Designing a nanobody against the phosphohistidine phosphatase SixA

The target is bacterial phosphohistidine phosphatase SixA: MNIYLIRHGKAEPVFPGKKDDERNLTKEGSLIVEASANNWKEFVQDFDHIFTSPFIRAKQTARIISNVFHFQGNIVEDSVLAPGSVTRNIIELANAINGNDIAFIGHQPDMSYHISDFISGKEVNLKFSPSSIAKISFENGAASGKGILMFLLPPALIK

The starting nanobody, numbered sequentially along its chain, is: EVQLAESGGGLVEPGGSLRLSCAASGRTSSIFYMGWGRQAPGKQRELVATIYKSGDTFYVDSVKGRFTISRDNAKNTVYLQMNSLKPEDTAVYYCNALAILSPRFIEESWGQGTQVTVSS

A model of the two together, with the target as the first chain:
Amino acid sequence: MNIYLIRHGKAEPVFPGKKDDERNLTKEGSLIVEASANNWKEFVQDFDHIFTSPFIRAKQTARIISNVFHFQGNIVEDSVLAPGSVTRNIIELANAINGNDIAFIGHQPDMSYHISDFISGKEVNLKFSPSSIAKISFENGAASGKGILMFLLPPALIK
Amino acid sequence: EVQLAESGGGLVEPGGSLRLSCAASGRTSSIFYMGWGRQAPGKQRELVATIYKSGDTFYVDSVKGRFTISRDNAKNTVYLQMNSLKPEDTAVYYCNALAILSPRFIEESWGQGTQVTVSS
């Protein structure tokens, strides 16, 4: 089982009167997500499932990735990926599905906590910029401390 | 296939309470989670509360401490207890469920919705 932890693309800054969950990707953020996802095709053939935080910036990121990969399934919004997500719920979902290549699009610092918990069960210092992806492989289903970090890729350079 | 039927919506004064119900039928053993979303006029649908097969619950920040999701497994029914209601809670409330029907096939289902109106 492969789990892909993805941070949403660069989003609008906080503005007075705009809710955090309604912040859109910037134009630059959208282009970087697209370029990054195209680079991922060198390492990832297909995703079986794509799950996203219900926040607009994450949904927009998921849509771009889905288009780049010609994903044939439905993108599923899941509240477990909203800010404050906990790794146990991702484990339960991934194991219940029993898919081979499952993408989860979410937020920082949550993504760093999930990566850390999967690979060591303890906190690890990592940088996980917008549009980053981490692939974690499991031999016998998802479990804390049982994952092998196969790669962690920063966003594409198109500034 | 999972079918969802909501009930319990209505008109309530600010500070009041309502209890929504959602009865699931069909392939209910395939349900991994059930929950509630809402859609206010001119807004996108937002997830409000979710209860997982494990019993874990999640709430959007705007309803934490005011709303409680619960489940009656014997009736295949989830409830949303809404306390301290505010005008901002006015929306159509939809029940949803995620079912895992087979390896590699998952299905998200939504009910027809029930109107909740909070006005003085």

Every structure and outcome here is a computed prediction, and none comes from a binding measurement.

What does F58A, in the binder's CDR2, do to the starting design? Result: the candidate ranks lower. The replacement cuts an aromatic ring back to a methyl group. Neither version settles into a reliable pose on SixA, so the loss cannot be traced to a contact.

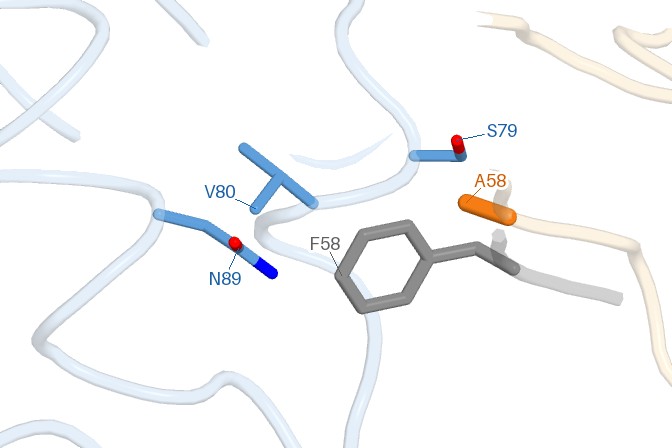
F58A near target S79, V80 and N89, with the old side chain in gray, the new one in orange and target residues in blue. These views use one predicted model apiece and draw its polar contacts as dashes; a bond that most other predictions lack is treated as absent in the text.

How does T50Y, also in CDR2, fare? Result: it underperforms the start in silico. A small polar side chain becomes a bulky aromatic one, but the binder's placement remains too uncertain to say why that hurts.

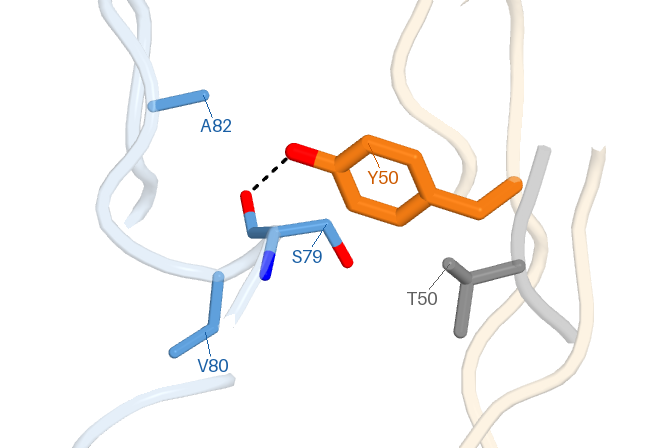
T50Y with target S79, V80 and A82.

What about Y52D, in the same loop? Result: this ranks below the start. Aspartate removes a ring and adds a negative charge, and there is no dependable pose in which to judge either change.

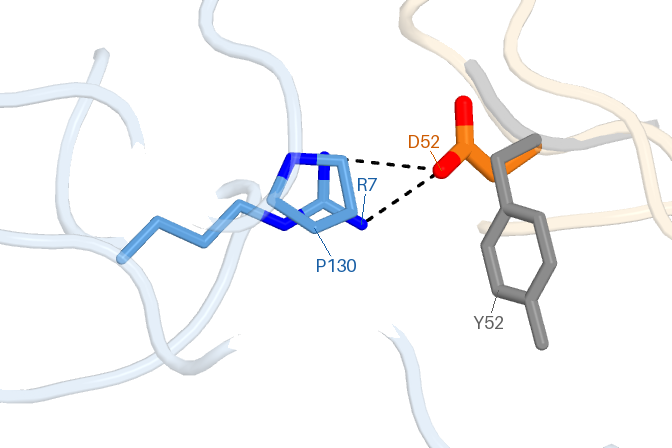
Y52D with target R7 and P130, the old binder laid onto the new pose.

In CDR3, what comes of I106Y? Result: the candidate underperforms in silico. Tyrosine is larger and more polar than isoleucine, but with the docking unresolved, the cause stays open.

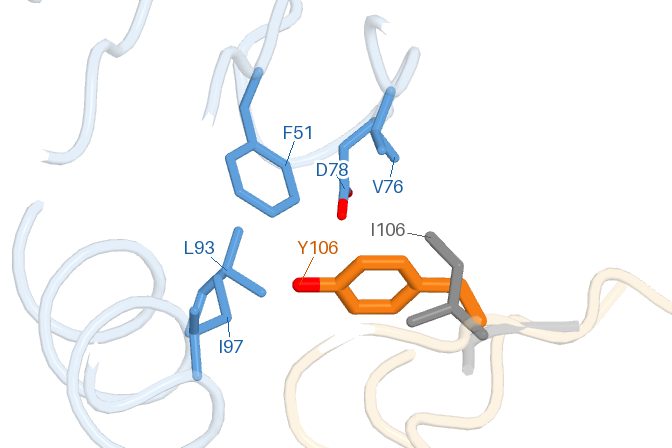
I106Y with target F51, V76, D78, L93 and I97, the old binder laid onto the new pose.

Back in CDR2, what is the effect of F58E? Result: a lower rank than the start. Glutamate, like alanine, gives up the ring and leaves the pose uncertain. Together they hint that the phenylalanine is useful.

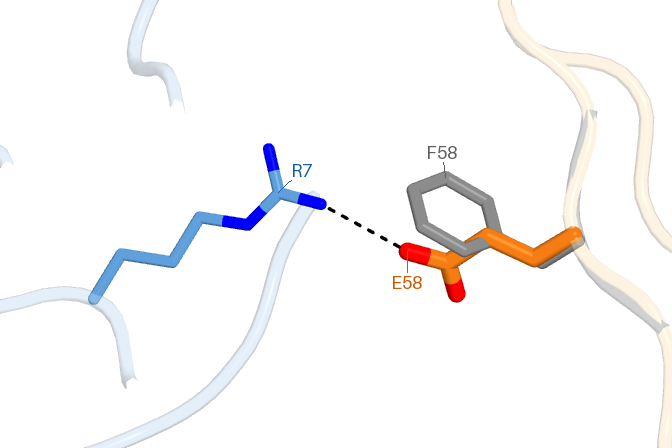
F58E with target R7, the old binder laid onto the new pose.

How does Y52F compare in CDR2? Result: it ranks lower, and the starting sequence remains the working design. Only the hydroxyl is removed, so that group may matter, though no trustworthy pose shows how.

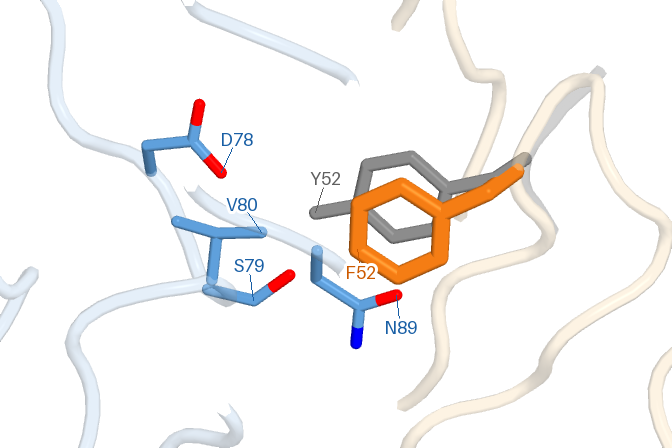
Y52F with target D78, S79, V80 and N89.

What happens with F32Y, in CDR1? Result: the candidate ranks far higher and becomes the working design. The binder now has a well-defined pose, in which Y32 lies against L93 and A96 on a target helix and hydrogen bonds to the backbone of L93. Phenylalanine already offered the ring, so the added hydroxyl probably makes the difference, fixing a hydrophobic contact in one orientation.

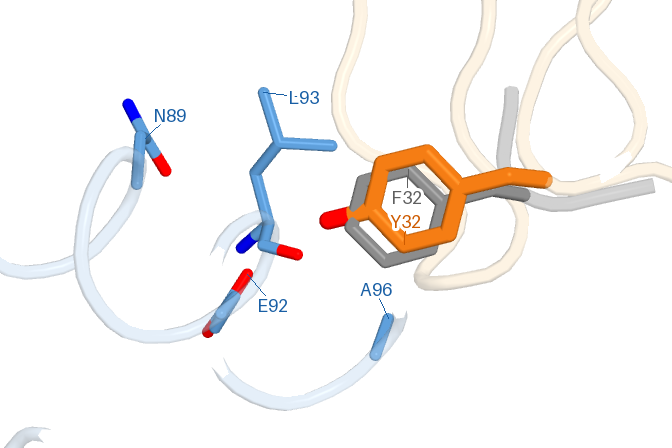
F32Y with target N89, E92, L93 and A96.

How does the working design respond to R104S, in CDR3? Result: it underperforms by a wide margin in silico. Arginine forms a salt bridge with target D48, whereas the short, neutral serine only grazes target H49. Binder P103 also loses its packing against target N98, and binder I106 against target I97, suggesting that position 104 helps hold the surrounding loop in place.

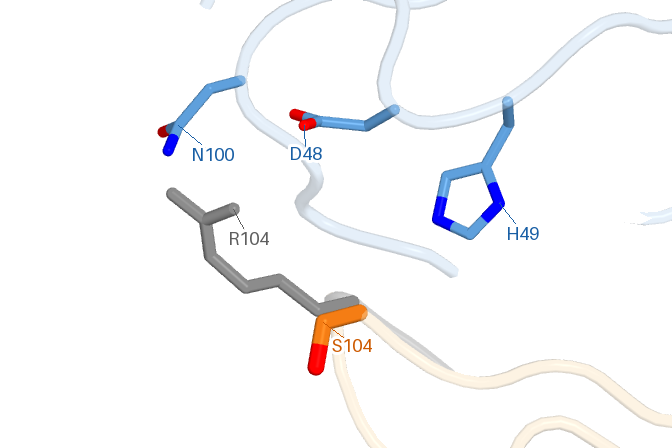
R104S with target D48, H49 and N100.

And R104N, at the same position? Result: this ranks far lower. The salt bridge to target D48 goes, and the pose as a whole becomes unreliable. Asparagine can form hydrogen bonds, but polarity apparently cannot stand in for length and positive charge here.

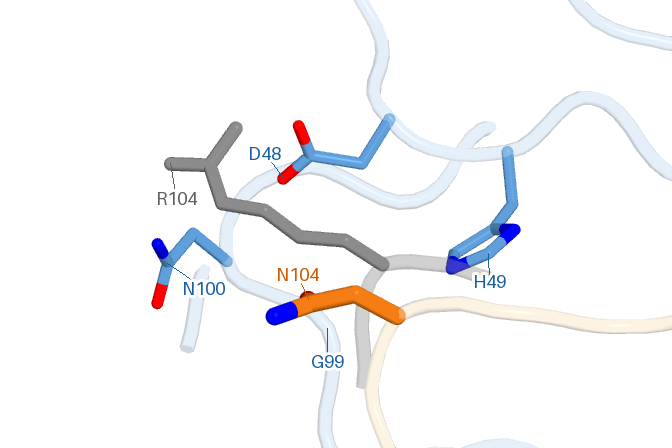
R104N with target D48, H49, G99 and N100.

One residue earlier in CDR3, what does P103S do? Result: the rank is essentially unchanged, and the working design keeps proline. Serine gives up the packing against target N98 but retains the hydrogen bond from the binder's backbone to target H49. The proline ring therefore seems dispensable.

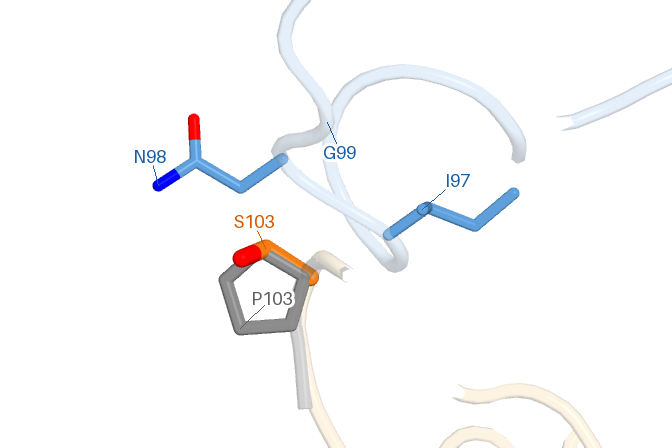
P103S with target I97, N98 and G99.

In CDR1, where does Y32L land? Result: below the working design in rank. Leucine rests against target I97 instead of L93 and A96, has no hydroxyl for the bond to L93, and the pose shifts. Binder Y33 trades its hydrogen bond to the target's E77 backbone for bonding and packing with D78, and binder Q44 finds a hydrogen bond to target D21. Meanwhile binder L47 leaves target E77, and binder Y52 loses its bond to target D78. As with phenylalanine, a purely hydrophobic side chain seems insufficient to set the pose.

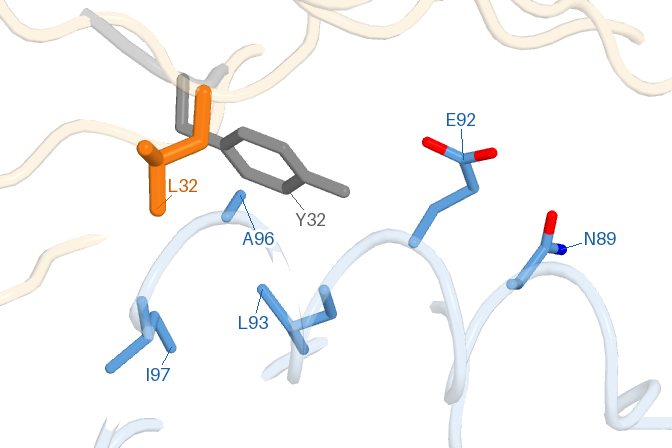
Y32L with target N89, E92, L93, A96 and I97.

What follows from F105H, in CDR3? Result: the candidate ranks much lower. Phenylalanine only brushes target H49, and histidine makes no consistent contact, so the local change explains little. Farther away, binder Y32 loses its bond to target L93, and binder D56 separates from target R88 and E92. F105 may support the loop's shape and, through it, the way the whole binder sits.

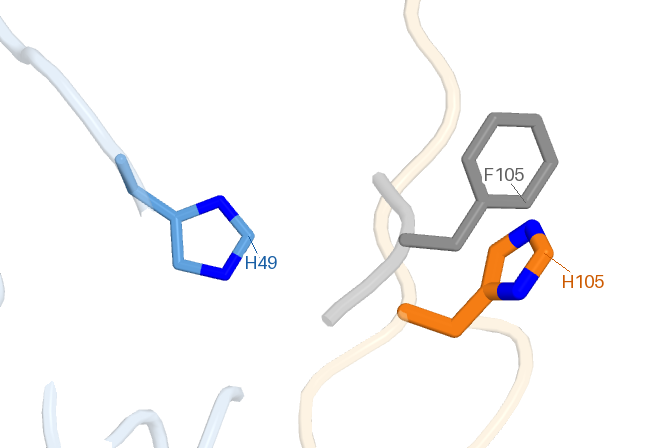
F105H with target H49.

How does D56S, in CDR2, affect the design? Result: it underperforms heavily in silico. Aspartate forms a salt bridge with target R88 while sitting near the like-charged target E92, and serine makes no lasting contact with SixA. The attraction to R88 appears to be worth more than relief from that repulsion.

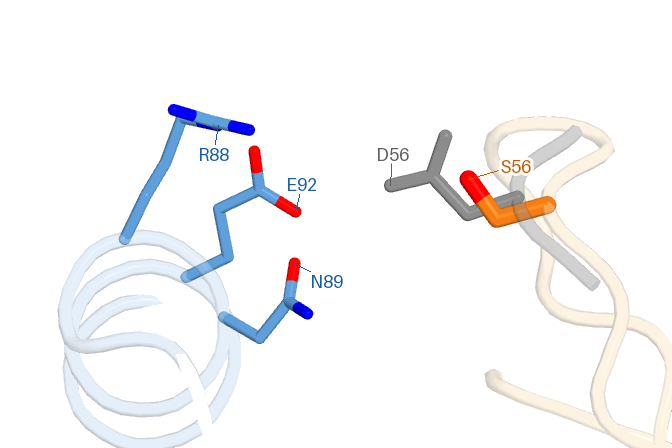
D56S with target R88, N89 and E92.

What does Y52D do in CDR2 now that the binder carries Y32? Result: it ranks far lower, and the pose is no longer reliable. Tyrosine hydrogen bonds to target D78 and packs against D78 and V80. Aspartate would remove that ring and bring a negative charge toward another one. The earlier drop with phenylalanine is consistent with the hydroxyl contributing as well.

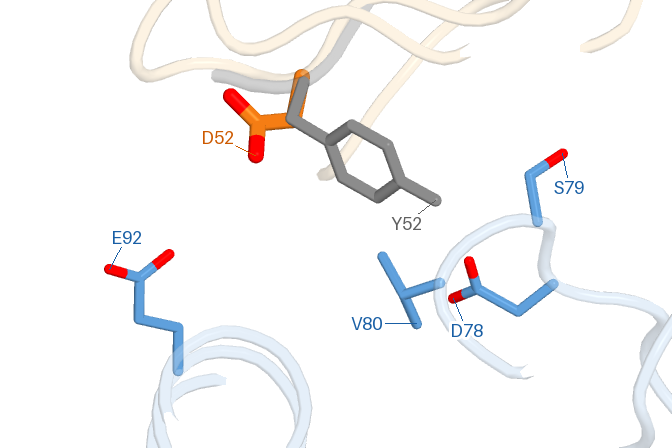
Y52D with target D78, S79, V80 and E92, the variant laid onto the earlier design's pose.

Returning to CDR3, how does R104K fare? Result: it outperforms the working design in silico and is carried forward. In this model, lysine only skims target H49 and N100, and arginine's salt bridge with D48 is absent, so the contacts do not explain the gain. Unlike serine and asparagine, however, lysine remains long and positively charged, which may be what this position needs.

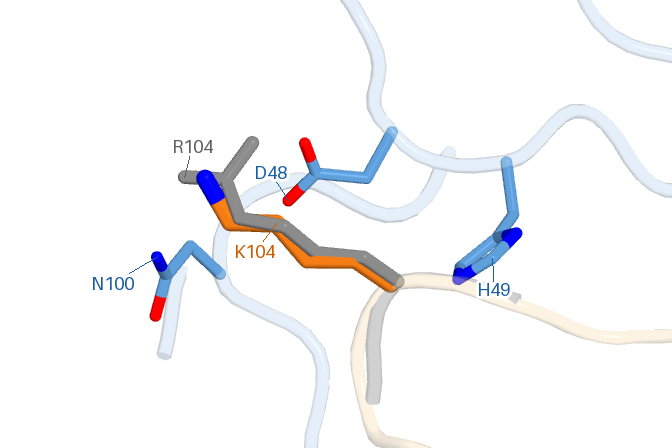
R104K with target D48, H49 and N100.

Next door, what is the outcome of P103Y? Result: a much lower rank. Tyrosine still packs against target N98, but the backbone hydrogen bond to target H49 passes to binder K104. New bonds join binder T50 to target S79 and binder Y52 to the target's V80 backbone, while binder Y32 loses its bond to target L93. Since serine is tolerated, the likely trouble is bulk that nudges the binder out of position, a cost the new bonds do not repay.

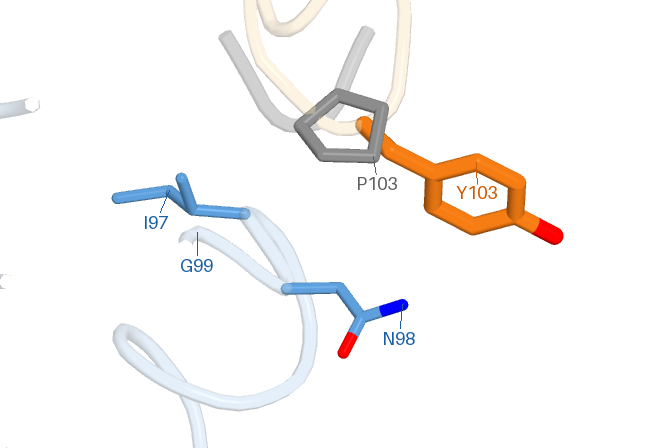
P103Y with target I97, N98 and G99.

In CDR1, what does Y33R bring? Result: the candidate ranks higher and takes over as the working design. Arginine preserves tyrosine's hydrogen bond to the backbone of target E77, and adds packing and a salt bridge with target D78. A long, positive side chain plausibly suits this acidic loop because it can reach both backbone and carboxylate.

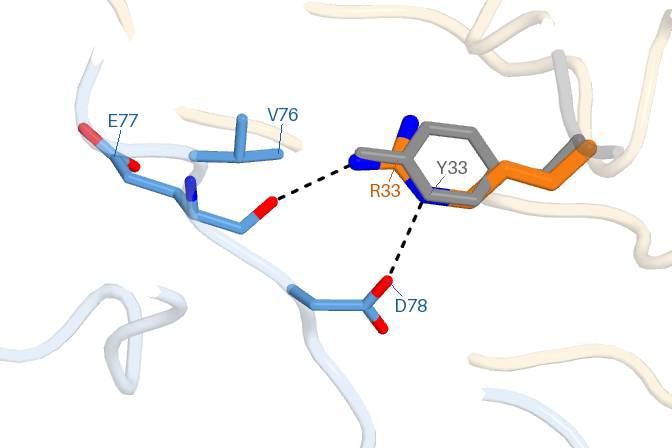
Y33R with target V76, E77 and D78.

What difference does I106V make in CDR3? Result: it ranks about level, and isoleucine stays. Isoleucine packs against target H49, F51 and I97, while the shorter valine keeps only H49. The lost packing seems to cost little.

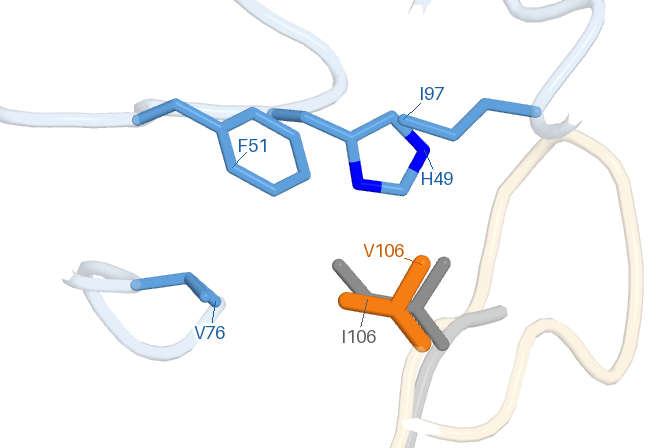
I106V with target H49, F51, V76 and I97.

The best design overall carries F32Y/Y33R/R104K and ranks far higher than the start, with a confidently predicted interface. In this model, binder K104 does form a salt bridge with target D48.

The final sequence is: EVQLAESGGGLVEPGGSLRLSCAASGRTSSIYRMGWGRQAPGKQRELVATIYKSGDTFYVDSVKGRFTISRDNAKNTVYLQMNSLKPEDTAVYYCNALAILSPKFIEESWGQGTQVTVSS

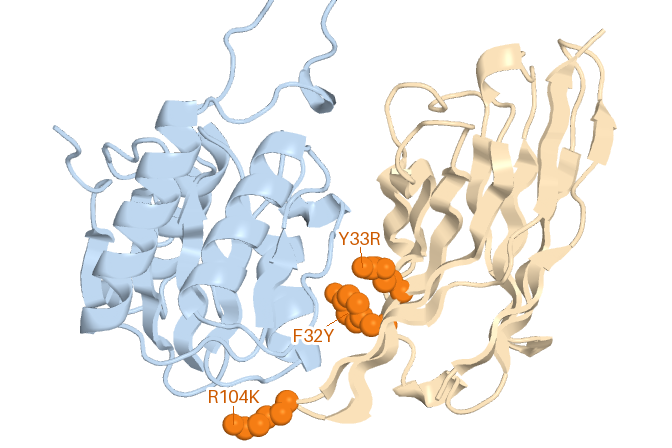
The final complex, with SixA in pale blue, the nanobody in pale orange and the side chains that differ from the start as orange spheres.

For this face of SixA, the predictions favor hydrophobic packing held in register by hydrogen bonds and matched charges. Tyrosine at binder position 32 is central, with a ring for target L93 and A96 and a hydroxyl to reach the backbone. Target D78 is well served by tyrosine at binder position 52 and arginine at 33. The binder also does best with an acidic residue at 56, facing target R88, and a long basic one at 104, near target D48, where lysine is preferred.

Hydrophobic side chains complete the modelled interface. Binder F58 covers target S79 and V80, and framework L47 rests on target E77. In CDR3, L98 meets target V76, I100 meets target A96 and I97, and I106 meets target H49, F51 and I97. The contributions of L47, L98 and I100 are untested.

The predictions allow serine at binder position 103 and valine at 106. They argue against dropping the tyrosine at 32, putting aspartate at 52, using short neutral residues at 56 or 104, and adding a bulky ring at 103. They also favor keeping F105 over histidine, even though it has little direct contact with SixA.